The target is a YbjN domain-containing protein from Actinomycetes, and the sequence used may be a single domain of it. Its site spans a strand surface (L37, M49, W51, F64), loops bearing K45, L46 and R67, and a helical region running from F131 to R150. All structures and binding effects described here are predicted by computation, and none should be taken as an experimental result.

Target sequence: MTAPIDAAERNRLDVVIDDTLKDLCLAYDHVDTGSFLVTLEGEHKLRTMTWLVVQDHTLLVEAFFMRAPAENAAGTYGFLLGRNAKTYGVHFSIDRVGDIFLTGQVPLLAVTAEEIDRILGCVGSYADENFDPAIALGFASAIEREKAWRAKLAADAGSATKPG

The starting binder is a helical miniprotein of 64 residues: DEELDELLKQLDEAAEAGDYEKAEKLAKKIVKVVRNSAKAYRYLQDTFFSGPGAVANLILQRYL

A model of the two together, with the target as the first chain:
Amino acid sequence: MTAPIDAAERNRLDVVIDDTLKDLCLAYDHVDTGSFLVTLEGEHKLRTMTWLVVQDHTLLVEAFFMRAPAENAAGTYGFLLGRNAKTYGVHFSIDRVGDIFLTGQVPLLAVTAEEIDRILGCVGSYADENFDPAIALGFASAIEREKAWRAKLAADAGSATKPG
Amino acid sequence: DEELDELLKQLDEAAEAGDYEKAEKLAKKIVKVVRNSAKAYRYLQDTFFSGPGAVANLILQRYL
């Protein structure tokens, strides 16, 4: 087992990551040395907020994907667990309360501009591609309530003009 | 933090009332707050997602 990263190497990796995010033209907040909050934009999941955090031996990649399902947790988690068979560098995971993340750890020796680009591309793609199916499983009743409300709003607007 | 807490409360209230347009507008305001502050986003992760109902969560998580 190798020694934990020292301050000089943390600073070097901080520059590598910062330069990479700039070169990729990504929106991000450089929170602290070795800590970055990256905004990945998608078509279906409009934003995926992704942490990149330099730790003792690895770069932690952690992106919030979806709230714990309101219903059908077994179906929702089973779907995402099945997707893990094909993911690169990150996987769907849950925290103590069942909230769903895309999580990965990159060995520090493998942290390069190319690997950062690849992993962030994967996070963005996996989040965007799987969001609608997962939401449809875990929030089906909320979706139906929202649909009914939108239909009622449209019907009311056809009968009388409403503000907003 | 106080601004974010108030916005989250208003979002949950709007979703409970079925006021979809107000809820969506509030969700977009929350996004603006957390987009400009990793501290605010961390706070949201630690506190919001334990409280509001499913419709508020559905609406907000489209943007986050």

Each variant is made from the running best, initially this starting design, and compared with it.

The first variant, Q61W, alters a glutamine in binder helix 4 that hydrogen-bonds with target K45 and the R67 backbone and lies against R67, F131, I135 and F139. Computed binding goes down. The model cannot place this variant reliably, so its contacts are unknown, but tryptophan may be too bulky for the space.

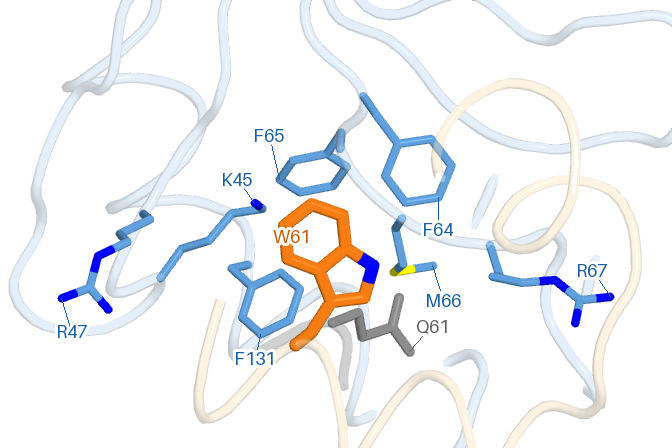
Q61W near target K45, M66, R67 and F131, with the old side chain gray, the new one orange and target residues blue. The close-ups each come from a single predicted structure, whose polar contacts are dashed; the discussion ignores those that don't recur across predictions.

A54P replaces an alanine of binder helix 4 that rests on target F139. Computed binding goes up, and the variant becomes the running best. Proline keeps F139 and also reaches target A70, although binder E21 leaves target L153. The ring probably adds nonpolar contact, and its rigidity may suit a position near the start of a helix.

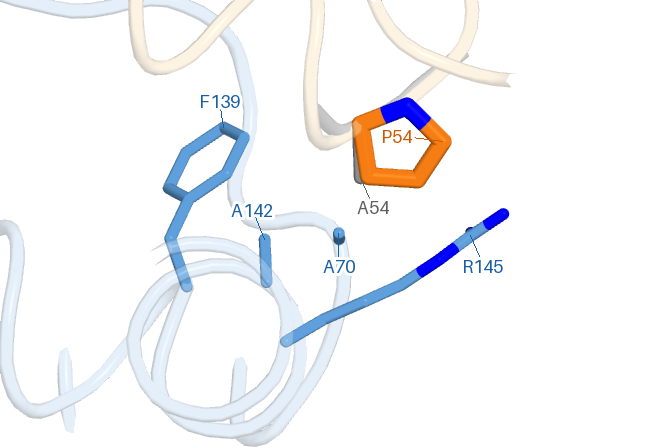
A54P with target A70, F139, A142 and R145.

In binder helix 3, Y41F removes the hydroxyl from a tyrosine lying on target L37 and M49. Computed binding is essentially unchanged, and the mutation is not kept. Phenylalanine retains these partners and meets target W51, while binder L64 loses target M49. The hydroxyl appears dispensable on this hydrophobic patch.

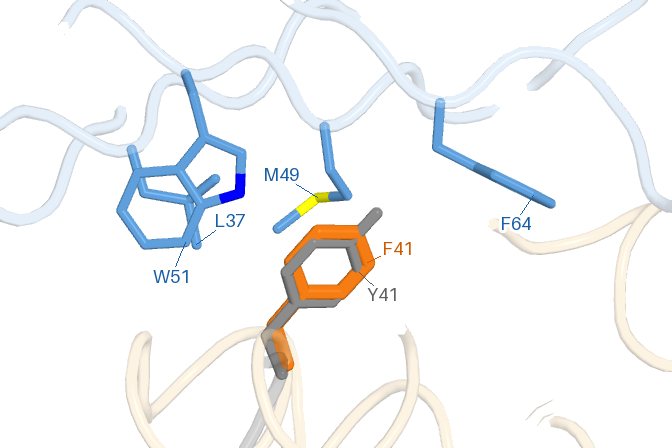
Y41F with target L37, M49, W51 and F64.

I59V shortens a residue of binder helix 4 that only grazes target E146. Computed binding holds level, so the running best stands. Valine makes the same marginal contact, which suggests that the missing methyl group contributes little.

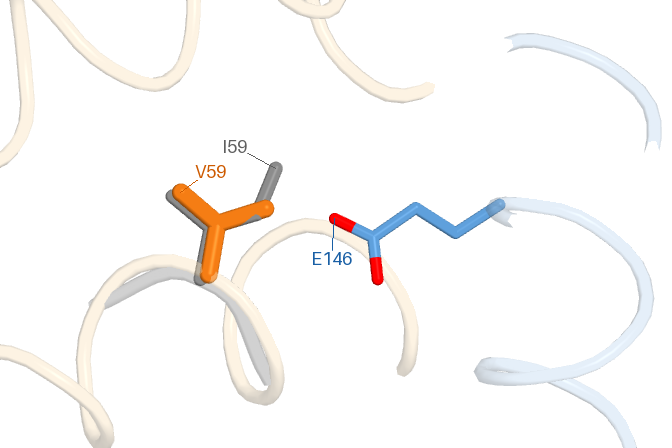
I59V beside target E146.

Q61K puts lysine in place of the binder glutamine that bonds with target K45 and R67 and nestles against F131, I135 and F139. Computed binding goes down sharply. No dependable bound arrangement emerges. A positive charge is probably unwelcome among hydrophobic side chains and close to target R67.

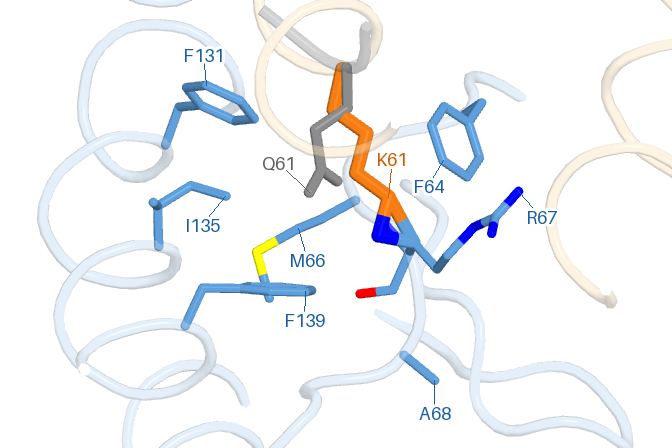
Q61K with target M66, R67, F131, I135 and F139.

Q61Y exchanges the same glutamine, with its backbone hydrogen bonds and nonpolar neighbors, for tyrosine. The result is a large fall in computed binding. Placement is again uncertain. Like tryptophan, tyrosine may be unable to fit while reproducing the amide's bond to the target backbone.

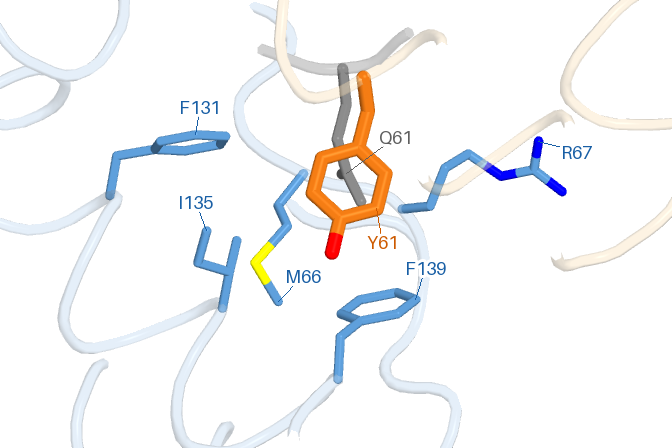
Q61Y with target M66, R67, F131, I135 and F139.

The next variant combines A15L in binder helix 1 with Y20L in helix 2. The alanine brushes target W149, and the tyrosine lies against E146 and R150. Computed binding goes down. Both leucines meet target W149, and L20 also reaches L153. Binder E24 gains a salt bridge to target R150, but binder E16 loses its bridge to R145, and binder L58 and L64 lose target F139 and K45, respectively. The new packing may shift the binder at the expense of helix 4, though neither mutation can be blamed alone.

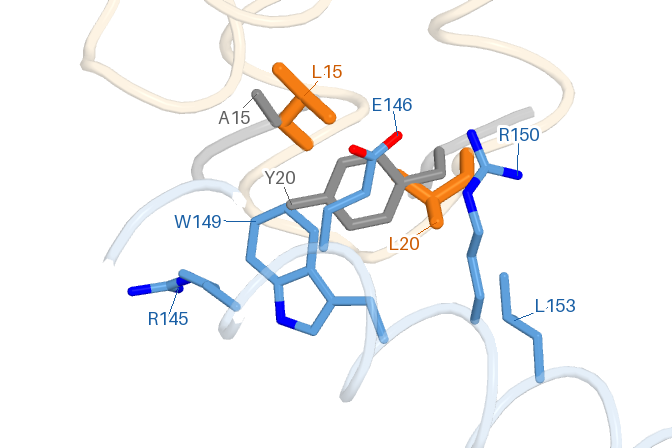
A15L and Y20L with target R145, E146, W149, R150 and L153.

Q61H places histidine where the binder's glutamine links target K45 and R67 to the patch around F131. Here computed binding goes down. Histidine keeps the R67 backbone bond and packs against target M66, R67, F131, I135 and F139, but the K45 bond disappears. Binder R62 also loses its backbone pairing with target L46, and binder L58 and L64 lose packing. Even a small polar ring seems to displace its neighbors, so this position probably needs glutamine's slim, neutral shape.

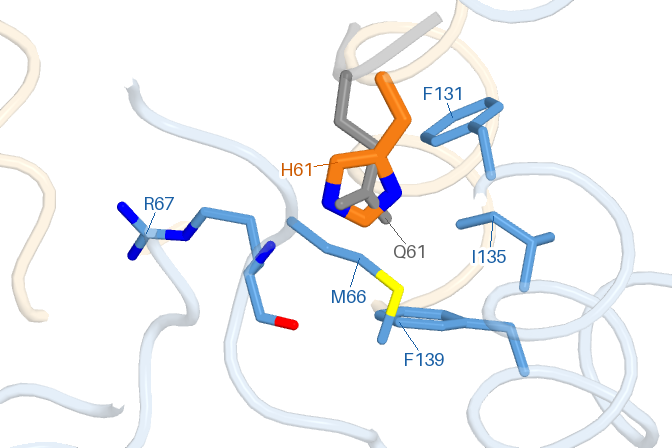
Q61H with target M66, R67, F131, I135 and F139.

Q45R and F49M both lie in binder helix 3. The glutamine skims target W51, F64 and F101, while the phenylalanine contacts F64, R67, V97 and D99 and bonds to R67 through its backbone. Computed binding barely moves, and the pair is left behind. Arginine settles against target F64 and F101, and methionine keeps V97 and the backbone bond, while binder L64 loses target K45 and M49. Gains and losses may cancel.

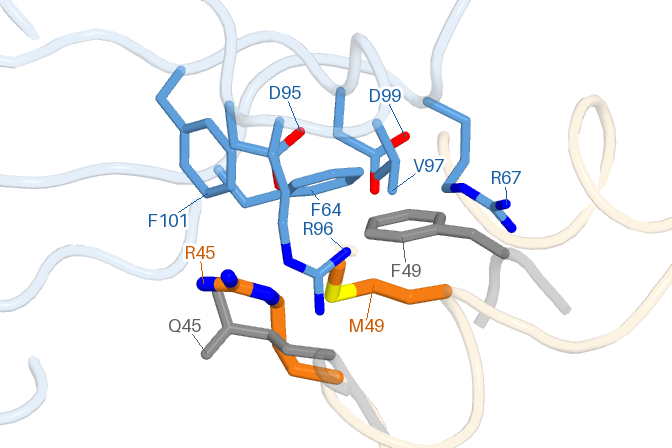
Q45R and F49M with target F64, R67, V97, D99 and F101.

L58A trims a leucine of binder helix 4 that sits against target F139, A142 and I143. This time computed binding goes down. Alanine reaches only F139, and binder R62 loses its salt bridge with target E146. New contacts elsewhere, including a bond from the binder G18 backbone to target W149, apparently cannot make up for an underfilled hydrophobic pocket.

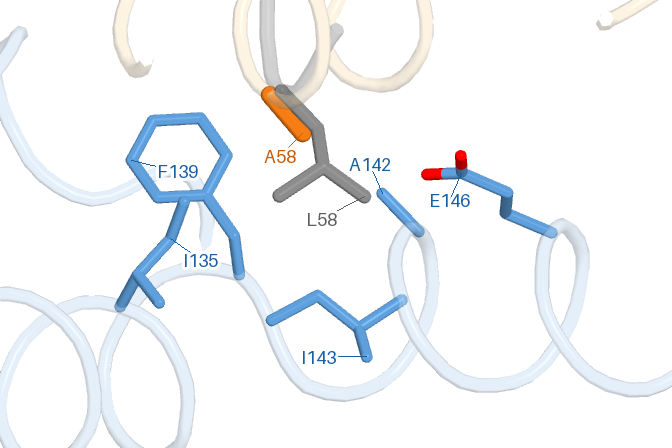
L58A with target I135, F139, A142, I143 and E146.

L58K substitutes lysine for that leucine among target F139, A142 and I143. Computed binding goes down steeply. The model finds no convincing way to seat the binder. Burying a charge in this pocket is likely to be costly, even with target E146 nearby.

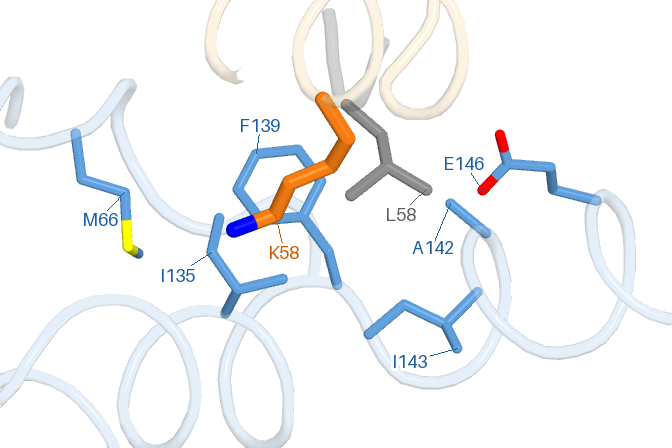
L58K, laid onto the earlier design's pose, with target I135, F139, A142, I143 and E146.

F48Y and L64G are made together. F48, in binder helix 3, lies on target F64 and R67 and forms a backbone bond to R67, while the binder's terminal L64 bonds to target K45 and rests on M49. The pair makes computed binding go down. Tyrosine only brushes R67, glycine keeps faint contacts around K45 and M49, and binder Q61 loses target F139. Loosening at either position could be responsible.

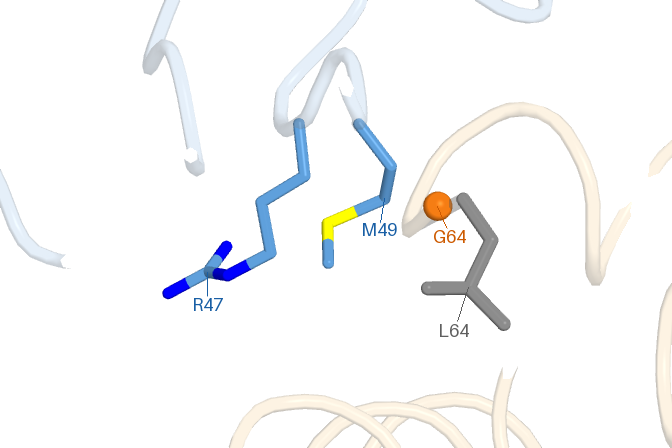
L64G with target R47 and M49.

E24D shortens an acidic residue in binder helix 2 that has no persistent contact with the target. Computed binding goes down. The variant cannot be positioned with confidence, and the contacts offer no explanation. Aspartate's lower helix propensity is one possibility.

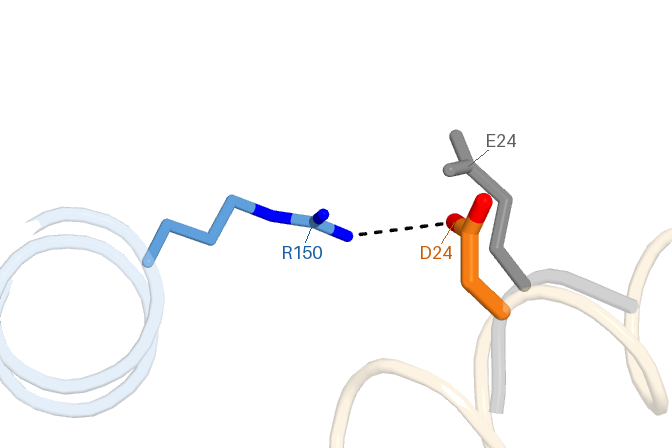
E24D near target R150.

V55N changes a valine of binder helix 4 that touches target A142, R145 and W149. With it, computed binding goes up, and N55 joins P54 in the running best. Asparagine gives up A142 and W149 but stays against R145 and hydrogen-bonds to it. A polar amide plausibly suits the arginine better than a purely nonpolar side chain does.

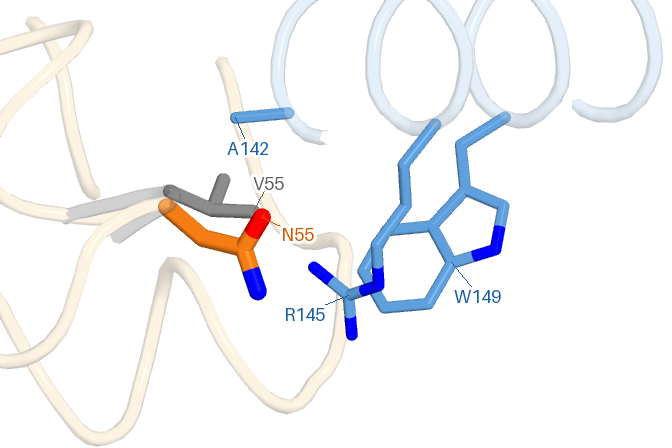
V55N with target A142, R145 and W149.

Y20R and Y41R replace two binder tyrosines, the former lying on target E146, W149 and R150 and the latter on L37, M49 and W51. Computed binding goes down by a wide margin. R20 forms a salt bridge with target E146 but sits near the like charge of R150, and R41 leaves L37 and M49. Binder R62 gains contacts with the target's H44 to R47 stretch, while binder A38 loses its bond to target D29. Since phenylalanine is tolerated at 41, loss of hydrophobic packing there is a plausible cause, but the mutations are not tested separately.

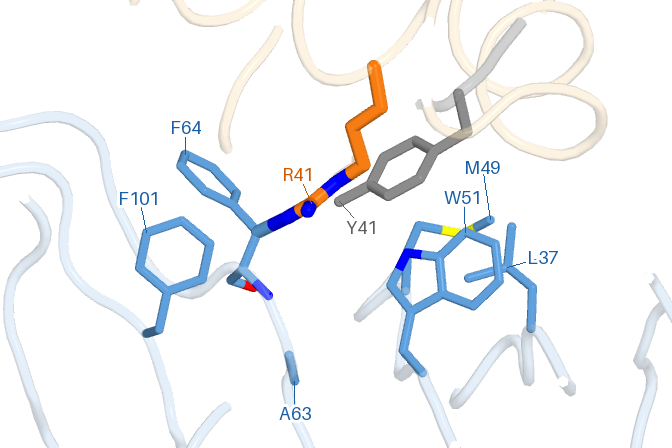
Y41R with target L37, M49, W51, F64 and F101.

A17F enlarges an alanine in binder helix 1 that makes glancing contact with target W149. Computed binding goes up, so F17 enters the running best. The ring touches target R145 and W149 only lightly, while binder Y20 loses target R150 and binder L58 loses E146. These contacts do not account for the gain.

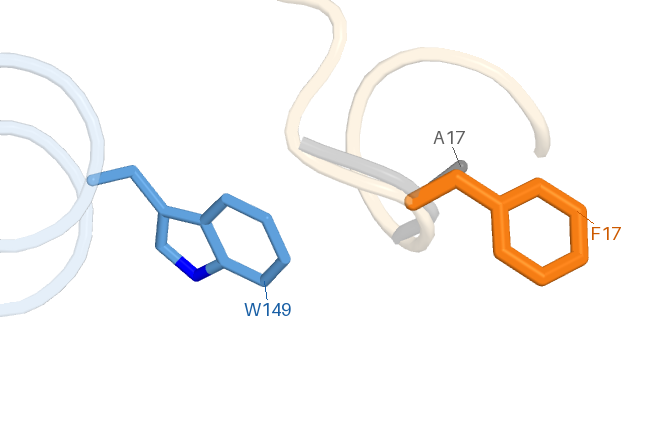
A17F beside target W149.

L58I swaps the binder leucine lying against target F139, A142 and I143 for its isomer. A large drop in computed binding follows. Isoleucine keeps these partners and adds target I135 and E146, but the backbone bond to target R67 passes from binder F48 to F49, and their packing on R67 and V97, respectively, is lost. Branching next to the backbone may alter how the helices sit. Together with alanine and lysine, this suggests that the pocket selects for shape as well as hydrophobicity.

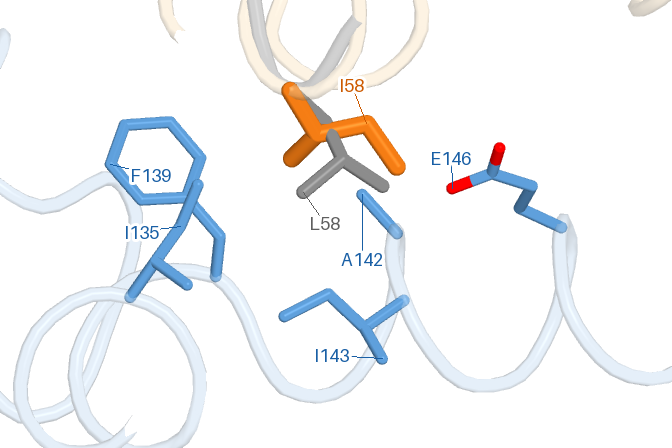
L58I with target I135, F139, A142, I143 and E146.

V31A and F49S reduce two binder side chains, a helix 2 valine touching target R47 and a helix 3 phenylalanine touching V97 and D99. Computed binding goes up, and both are carried forward. Alanine still meets R47, whereas serine only skims target R67. Binder Y41 gains target W51, and binder R62 gains L46 and a bond to the H44 backbone, though it loses its E146 salt bridge. Binder A38 no longer packs against target D29, and binder E24 escapes the like charge of E146. Smaller side chains may let the binder settle differently, but the credit cannot be divided between them.

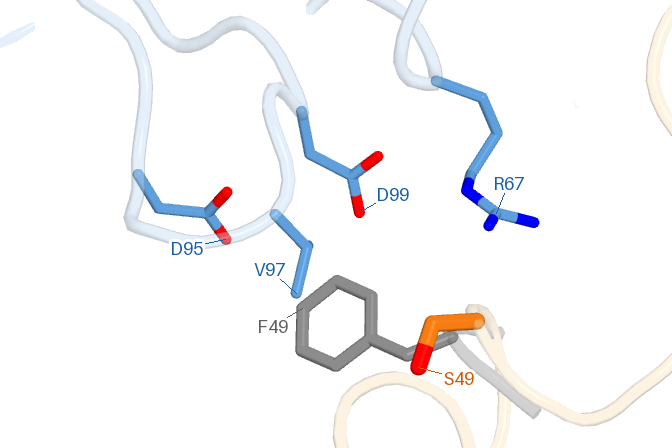
F49S with target R67, D95, V97 and D99.

The best design overall carries A17F, V31A, F49S, A54P and V55N. Its computed binding is far above that of the starting design, and its interface is predicted with confidence.

Its sequence is: DEELDELLKQLDEAAEFGDYEKAEKLAKKIAKVVRNSAKAYRYLQDTFSSGPGPNANLILQRYL

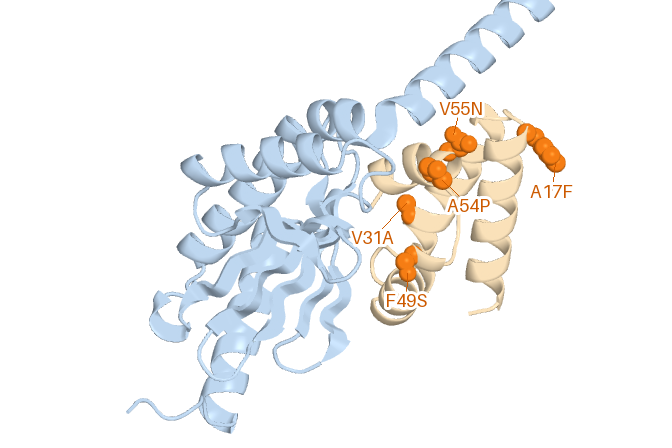
The final complex, with the target pale blue, the binder pale orange and side chains that differ from the start as orange spheres.

For this target, the predictions favor an interface centered on binder helix 4. They call for leucine at 58, against target F139, A142 and I143, and glutamine at 61, bonding with target K45 and the R67 backbone. Proline at 54 suits target A70 and F139, and asparagine is preferred to valine at 55, beside R145, although its hydrogen bond does not persist in the final model. In that model, binder R62 and L64 pair through their backbones with target L46, R47 and M49, and R62 forms a salt bridge with D132.

Outside helix 4, the predictions support an aromatic ring at binder position 41, over target L37, M49 and W51, and keeping binder Y20 and F48, though the evidence for the latter two comes only from paired mutations. Phenylalanine at 17 is favored for unclear reasons, and small residues at 31 and 49 are favored as a pair. They disfavor rings or a positive charge at 61, a smaller, charged or beta-branched residue at 58, aspartate at 24, and arginines at 20 and 41 together.